# Substitutions in an antibody Fv against a Rhodobacterales protein

The target was a DNA primase/nucleoside triphosphatase C-terminal domain-containing protein from Rhodobacterales.

Target sequence: MEWQKQGLNPPKIVLDQVAAYKTSMDSVSQFVDQECEIDTDAKFGASKLYEEYRGWCQAMGNKPQSTTSFKRSLEKLPGVYQNRASSGMQWHGIRPALG

Starting Fv (heavy chain H: and light chain L:, each numbered sequentially): VH: EVQLVQSGAEVKKPGASVKVSCKASGYSITSSPFHWVRQAPGQGLEWIGGIYINLGETKYRQKFQGRVTMTADTSTSTVYMELSSLRSEDTAVYYCARRLPPSPENPEIRRTYVWGQGTLVTVSS VL: DVQVTQSPSSLSASVGDRVTITCRSSQSLRNIFGRNWLSWYLHKPGKAPQLLIYEASKRLSGVPDRFSGSGSGTDFTLTISSLQPEDFATYYCMQNFYSPLTFGQGTKVEIK

Modelled complex:
Amino acid sequence: MEWQKQGLNPPKIVLDQVAAYKTSMDSVSQFVDQECEIDTDAKFGASKLYEEYRGWCQAMGNKPQSTTSFKRSLEKLPGVYQNRASSGMQWHGIRPALG
Amino acid sequence: EVQLVQSGAEVKKPGASVKVSCKASGYSITSSPFHWVRQAPGQGLEWIGGIYINLGETKYRQKFQGRVTMTADTSTSTVYMELSSLRSEDTAVYYCARRLPPSPENPEIRRTYVWGQGTLVTVSS
Amino acid sequence: DVQVTQSPSSLSASVGDRVTITCRSSQSLRNIFGRNWLSWYLHKPGKAPQLLIYEASKRLSGVPDRFSGSGSGTDFTLTISSLQPEDFATYYCMQNFYSPLTFGQGTKVEIK
């Protein structure tokens, strides 16, 4: 990711990708905008993030998308990908908002 | 309505422990994180730590690491903060705060908190 | 830890005065979506902290419009356009982008 190498200010292409994702208006994009942070150093368990999304959907009155569709949507975000760790599948580049 | 009701005031001697409770109503306590914040006399607000019950995670401010434990009892909808090896400097009002659950009525309001009424803990000889 | 530093630490003012409080963060609080995770609280003795402003500039429903927030990134300002008797209190900024959550040291607004 170019912006990961260049420091604190993301390149315009990264900002444009994030803006387009946000305007998609599906429940996954709304969940990411409202409840998550995109963070180069973030690691977070994949099943746990999906459970957070499902809980958010229930609270908002949204029907959750499948785990496959959820994964596909998150992978559209720059720097967001899954890897297997000893503790299970992990997302990289995204986490729940901590505060 | 989401409400947080804390246990009553406590008086403790140095070296003792205190366990403050925070009973939640409304949503399940696993649906959003809880935080503990204190204010010592004449001082500002200080974050102690937080618990994400569903995630099985706790985070503590470094100065409290090793002296603080945050736990939850889902059957009673109650979160707890226990602070050990108390010193006079731990005299403070202790607050629990919970992130407001998402709301379809006000979806633009994000990362705001419901606060408990506070619990005065006095540590004196 | 991300430090947030308020200025001034205290001030004296009269009813009707315009009051400005600043908050500076050691790290940017602006996320990749352009949101600034900085809040302003009013705190009076014996009461829980009361939220005024969230996301740097958004006023919570029911908070009088004399309260406004501005700023982005590392520099933020709370303005009270015409101070009222009930506004004498201690004000805190808080960042909730990074762990641990951190508060400014507070600004005590006292009657002159």

Every structure and binding outcome described here was predicted by computation, and none was measured.

## Trial 1: H:P102→L

H:P102→L was predicted to destabilize the complex and was not kept. The proline in CDR-H3 lay against target W56 and M60, whereas leucine retained only W56. The compact ring may have fitted this hydrophobic pair better, or held the loop in a shape that reached both.

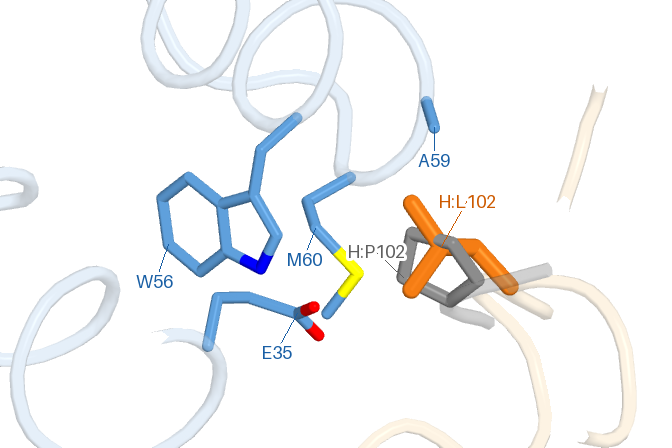
H:P102→L near target E35, W56, A59 and M60, with the old side chain gray, the new one orange and target residues blue. Only one of the repeated predictions is pictured each time, with dashes for its possible hydrogen bonds; only those that persist from model to model count as bonds in the text.

## Trial 2: L:F33→S + L:F97→W

With L:F33→S + L:F97→W, the Fv ended up binding far worse in the model, and both substitutions were dropped. L:F33 in CDR-L1 had nestled among target V18, K22, V32, D33 and I38, while L:F97 in CDR-L3 had rested on E37. The variant could not be placed reliably on the target. A small, polar serine probably could not replace the ring's broad packing, although the bulkier tryptophan may also have contributed.

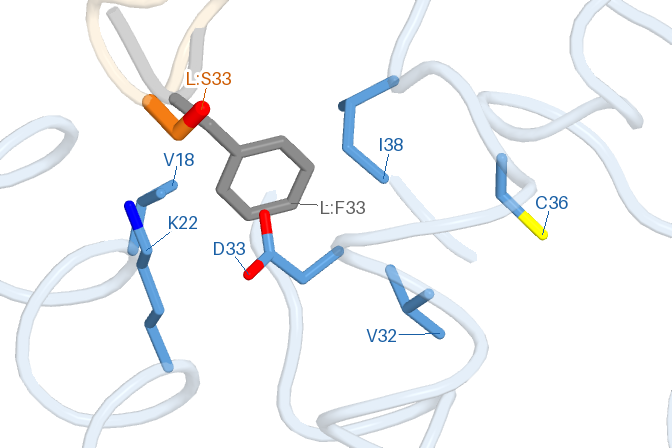
L:F33→S, with the variant superimposed on the earlier pose, beside target V18, K22, V32, D33 and I38.

## Trial 3: H:N54→D + L:F97→R

The H:N54→D + L:F97→R variant was predicted to bind about as strongly as the start, which remained the running best. In CDR-H2, aspartate replaced a hydrogen bond to target E52 with a close approach of two negative charges. The arginine formed a salt bridge with target E37 and, through its backbone, a hydrogen bond to R95. These effects may have offset each other, but neither was tested alone.

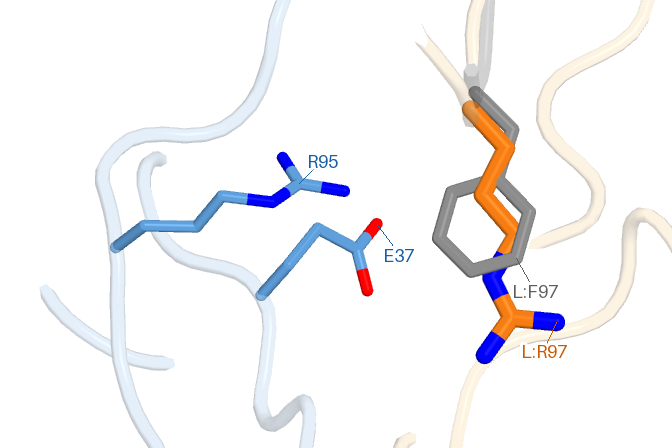
L:F97→R with target E37 and R95.

## Trial 4: H:R111→E + L:F33→E

The computed effect of H:R111→E + L:F33→E on binding was strongly unfavorable, and the pair was rejected. No dependable binding geometry emerged. The first substitution reversed a CDR-H3 charge that had paired with target E37, and the second put an acid where phenylalanine had met hydrophobic side chains and target D33. Repulsion and lost packing were both plausible causes.

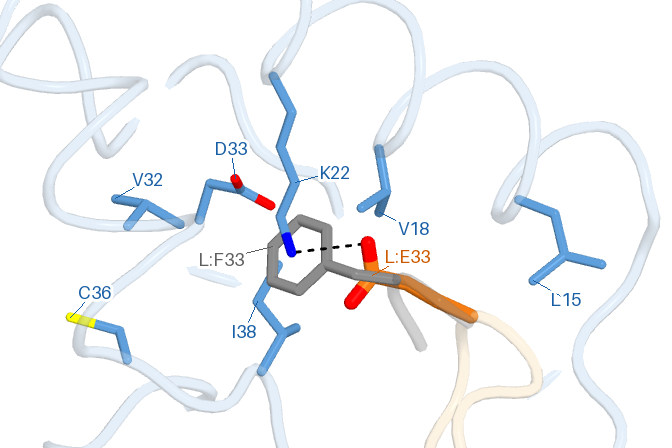
L:F33→E among target L15, V18, K22, V32, D33 and I38.

## Trial 5: H:L55→E + L:N31→G

There was reason to expect much weaker binding from H:L55→E + L:N31→G, so the start was retained. H:L55 in CDR-H2 had leaned on target F44 and E52, while L:N31 in CDR-L1 had no consistent partner. The variant's position on the target was uncertain. Glutamate probably suited the aromatic and acidic neighbors poorly, though glycine could also have loosened CDR-L1.

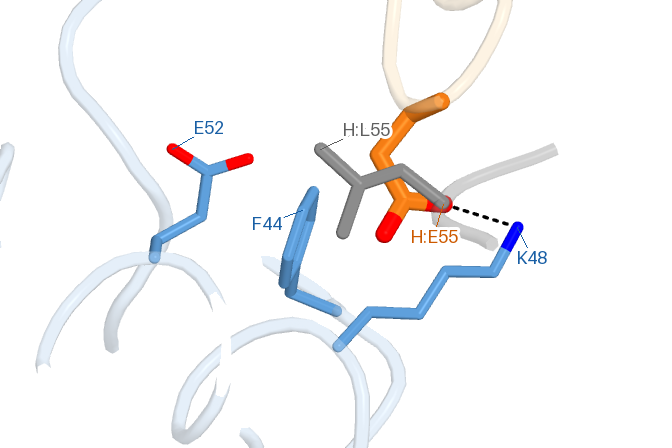
H:L55→E beside target F44, K48 and E52.

## Trial 6: H:H35→I

H:H35→I left the predicted stability of the complex essentially unchanged and was not adopted. The CDR-H1 histidine had grazed target L98 and G99, and isoleucine brushed only L98. The Fv shifted, bringing H:E57 against target F44 and adding hydrogen bonds to the backbone of D33 and C36. H:R99 lost target G99 and L:I32 lost V18, apparently balancing those gains.

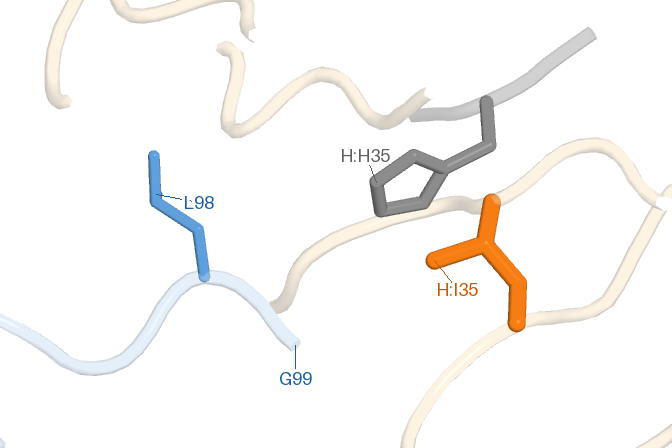
H:H35→I with target L98 and G99.

## Trial 7: L:F33→A + L:L101→Y

As for L:F33→A + L:L101→Y, the Fv was modelled to bind far worse, and the variant was discarded. The prediction settled on no reliable arrangement. Alanine removed the ring that had covered the target patch around V18 and V32, while tyrosine enlarged a CDR-L3 residue already touching target G99. A cavity, crowding or both could have been responsible.

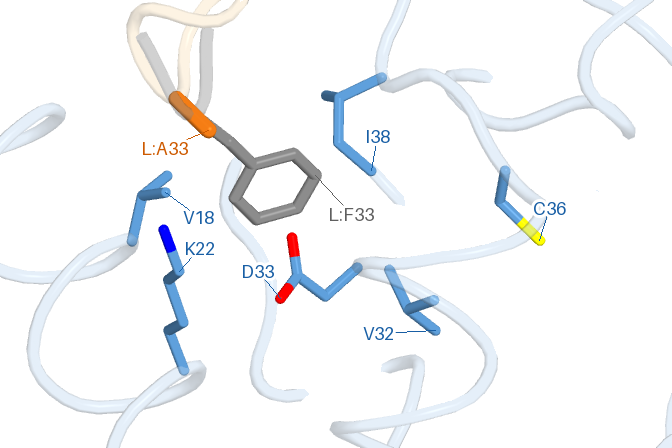
L:F33→A, with the variant overlaid on the earlier pose, near target V18, K22, V32, D33 and I38.

## Trial 8: H:E57→K

The H:E57→K variant was predicted to bind less strongly and was set aside. This CDR-H2 position exchanged a marginal contact with target F44 for an equally faint one with L98, and L:I32 came away from target V18. These small changes did not clearly explain the cost of reversing the charge.

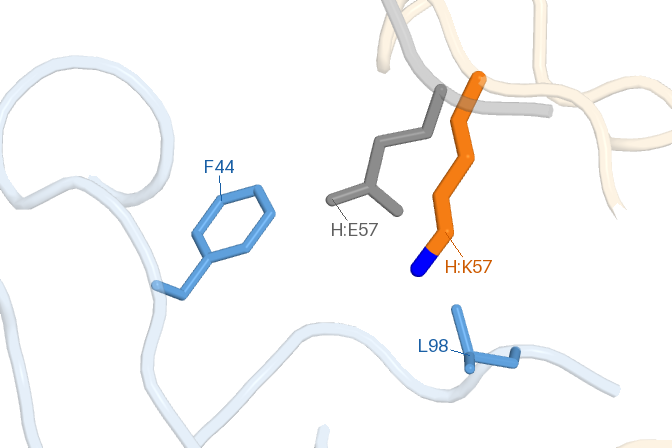
H:E57→K with target F44 and L98.

## Trial 9: H:I109→L + L:I32→L

The predicted effect of H:I109→L + L:I32→L on binding was favorable, and this variant became the running best. Neither residue at H:109 in CDR-H3 made a persistent target contact. L:I32 in CDR-L1 had packed against target W3, V18 and I38, whereas leucine only skimmed I38, L77 and P78.

Elsewhere, H:P33 and H:H35 closed onto target L98, with the histidine also hydrogen-bonding to its backbone. H:N54 lost its bond to target E52, H:P104 lost M60, and L:F33 lost V18. The closer hold on the target's C-terminal end may have outweighed these losses, but the gain could not be assigned to either substitution.

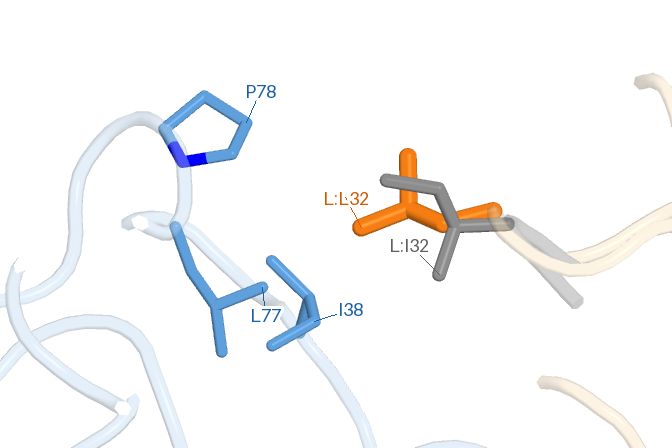
L:I32→L, with the previous binder superimposed on the new pose, near target I38, L77 and P78.

## Trial 10: L:Y98→I

L:Y98→I was expected to make binding stronger and was added to the running best. The CDR-L3 tyrosine had hardly reached target E37, whereas isoleucine sat against both E37 and D39. Its neighbor L:S99 also gained contact with target L98. The smaller, branched side chain probably let the loop fit more closely, using the carbon portions of the two acidic residues as a packing surface.

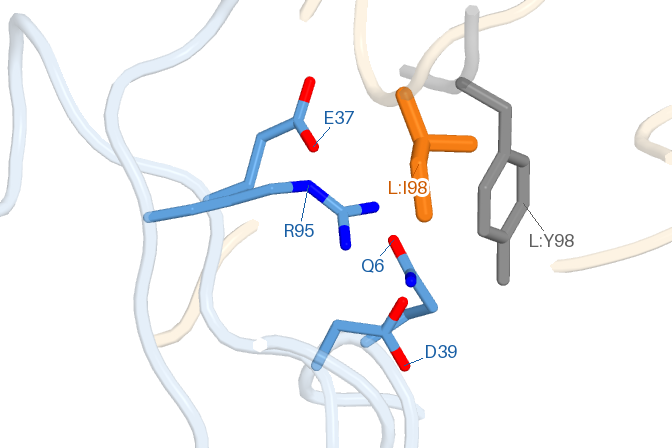
L:Y98→I beside target Q6, E37, D39 and R95.

## Trial 11: L:L32→I

The reversion L:L32→I left the modelled complex about as stable as before, and leucine was retained. In the running best, leucine contacted target I38 and P78. Isoleucine kept only I38, while L:F33 picked up target S29. Either isomer therefore seemed adequate in this background, which argued against crediting L:I32→L alone for the result of trial 9.

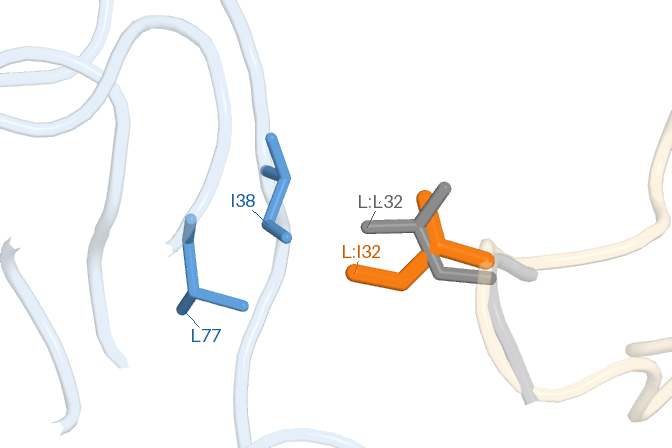
L:L32→I, with the previous binder overlaid on the new pose, near target I38 and L77.

## Trial 12: H:P107→W + L:S28→L

With H:P107→W + L:S28→L, predicted binding ended up worse, and neither substitution was kept. Proline and tryptophan at this CDR-H3 position both merely grazed target M60, and L:28 in CDR-L1 had no regular partner before or after. The Fv nevertheless moved, and H:P33 and H:H35 traded their contacts with target L98 for contacts with G99. Giving up a leucine's hydrophobic surface may have been costly, though it was unclear which substitution caused the movement.

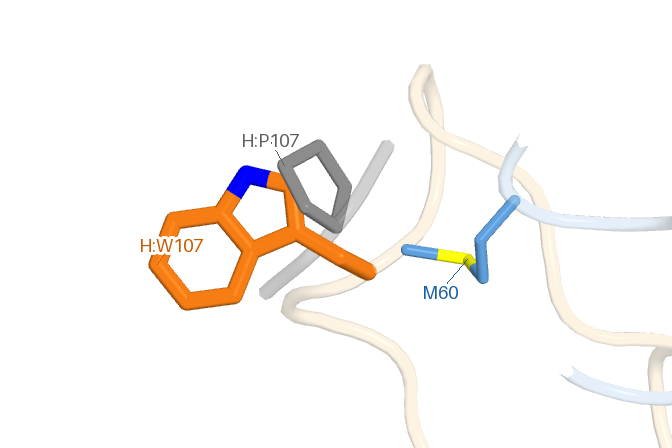
H:P107→W with target M60.

## Trial 13: H:R111→L

The H:R111→L variant was computed to bind less strongly, so arginine stayed. In the running best, it hydrogen-bonded to the backbone of target Q34 and lay against G99. Leucine made no lasting contact, probably because it is shorter and has no side-chain hydrogen-bond donor. The pose shifted and L:S99 left target L98, and new light-chain hydrogen bonds to target E37 and G99 apparently did not compensate.

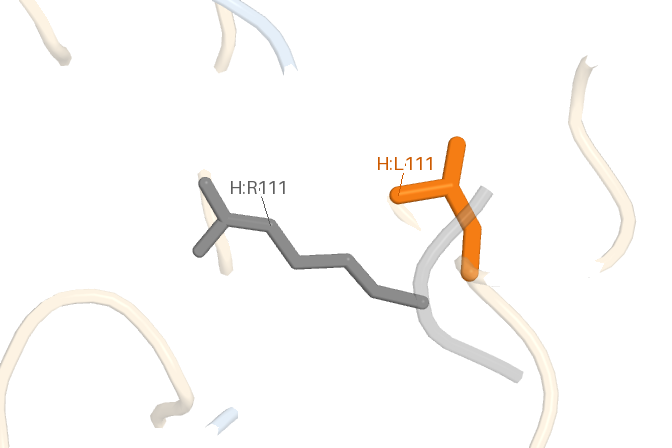
H:R111→L, with the previous binder superimposed on the new pose and no target residue near enough to be drawn.

## Trial 14: L:F97→M

The predicted effect of L:F97→M on binding was roughly neutral, and the running best was unchanged. Phenylalanine by now made only glancing contact with target E37, as did methionine, suggesting that the ring contributed little. New contacts from H:Y113 to target G99 and from L:F33 to S29 brought no evident benefit.

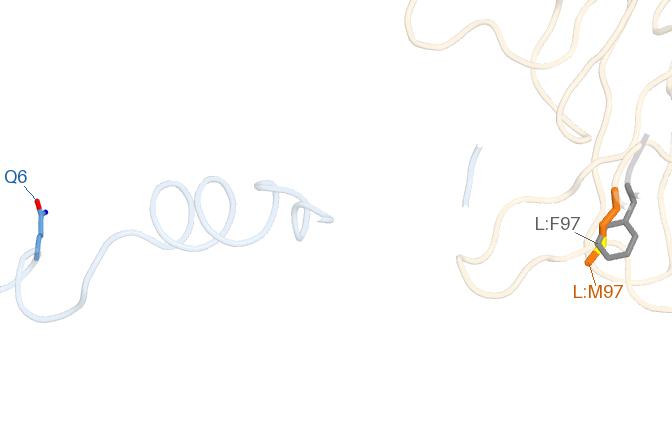
L:F97→M with target Q6.

## Trial 15: H:E105→A + L:L32→I

H:E105→A + L:L32→I was expected to make binding neither appreciably stronger nor weaker and was not carried forward. Neither glutamate nor alanine at H:105 in CDR-H3 engaged the target consistently. At L:32, packing against target I38 and P78 gave way to a light touch on L77. Added contacts from H:R111, H:Y113 and L:F33 to target C36, G99 and S29, respectively, may have made up the difference.

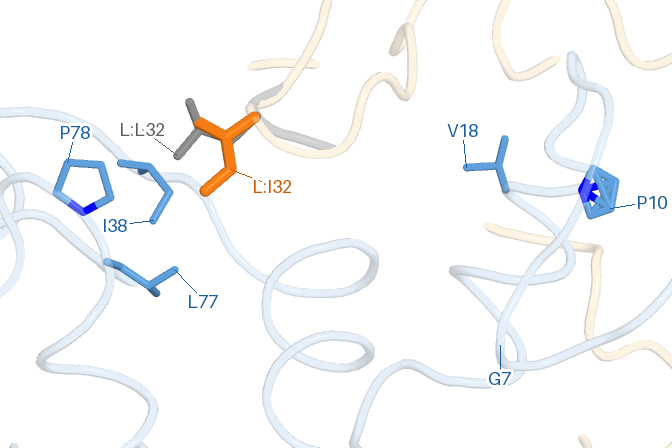
L:L32→I among target P10, V18, I38, L77 and P78.

## Trial 16: L:F97→Q

L:F97→Q left the computed stability of the complex about the same, and phenylalanine was retained. Both side chains only brushed target E37, and L:F33 again gained S29. Tolerance of a polar amide as well as methionine suggested that this position needed neither an aromatic nor a hydrophobic residue.

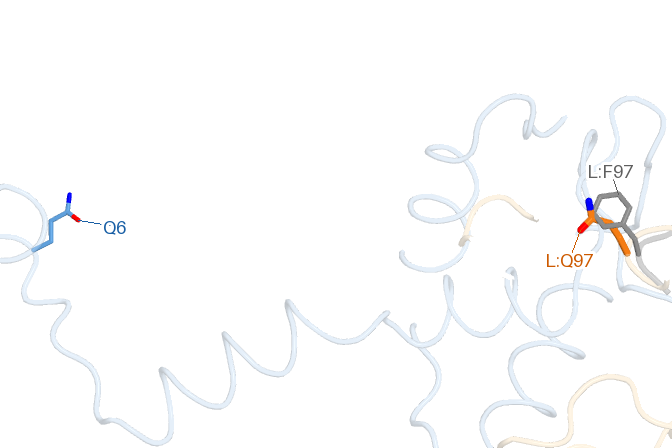
L:F97→Q with target Q6.

## Overall best design

The best design came from trial 10 and carried H:I109→L + L:I32→L + L:Y98→I. It was predicted to bind far better than the start, and its interface was modelled with confidence.

Final sequence: VH: EVQLVQSGAEVKKPGASVKVSCKASGYSITSSPFHWVRQAPGQGLEWIGGIYINLGETKYRQKFQGRVTMTADTSTSTVYMELSSLRSEDTAVYYCARRLPPSPENPELRRTYVWGQGTLVTVSS VL: DVQVTQSPSSLSASVGDRVTITCRSSQSLRNLFGRNWLSWYLHKPGKAPQLLIYEASKRLSGVPDRFSGSGSGTDFTLTISSLQPEDFATYYCMQNFISPLTFGQGTKVEIK

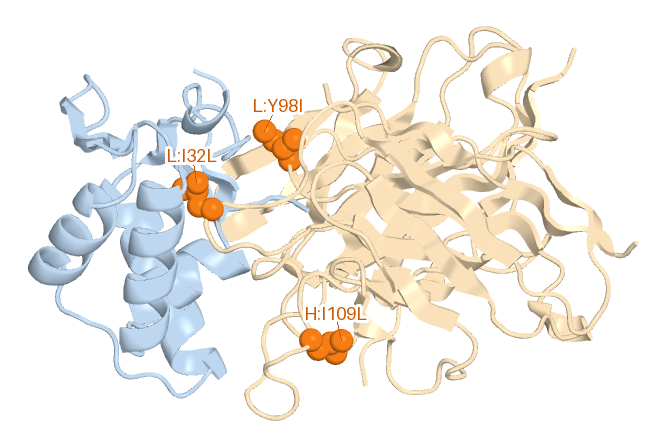
The whole final complex, with the target pale blue, the binder pale orange and side chains that differ from the start as orange spheres.

## What the predictions favored against this target

The predictions favored a close hold on the target's C-terminal end. H:P33, H:H35 and L:S99 surrounded target L98, while H:R99 hydrogen-bonded to the backbone of A97 and G99. Both improvements added packing on target L98, and both later setbacks removed some, although no substitution isolated that contact.

Nonpolar side chains of suitable shape carried much of the remaining interface: proline at H:102 against target W56 and M60, leucine at H:55 against F44, E52 and P96, and isoleucine at L:98 against E37 and D39. Phenylalanine at L:33, against target V18, V32 and D33, also appeared important. Every variant lacking it had far weaker predicted binding, though each carried a second substitution.

The polar, acidic stretch from target D33 to E35 suited arginines, with L:R35 and H:R99 forming salt bridges to D33 and E35, and H:R111 bonding to the Q34 backbone. L:97 tolerated varied chemistry, and L:32 accepted leucine or isoleucine.

The predictions argued against leucine at H:102 or H:111 and lysine at H:57. On the less direct evidence of paired substitutions, they also disfavored small residues at L:33 and glutamate at L:33, H:55 or H:111, all of which lay near acidic target residues.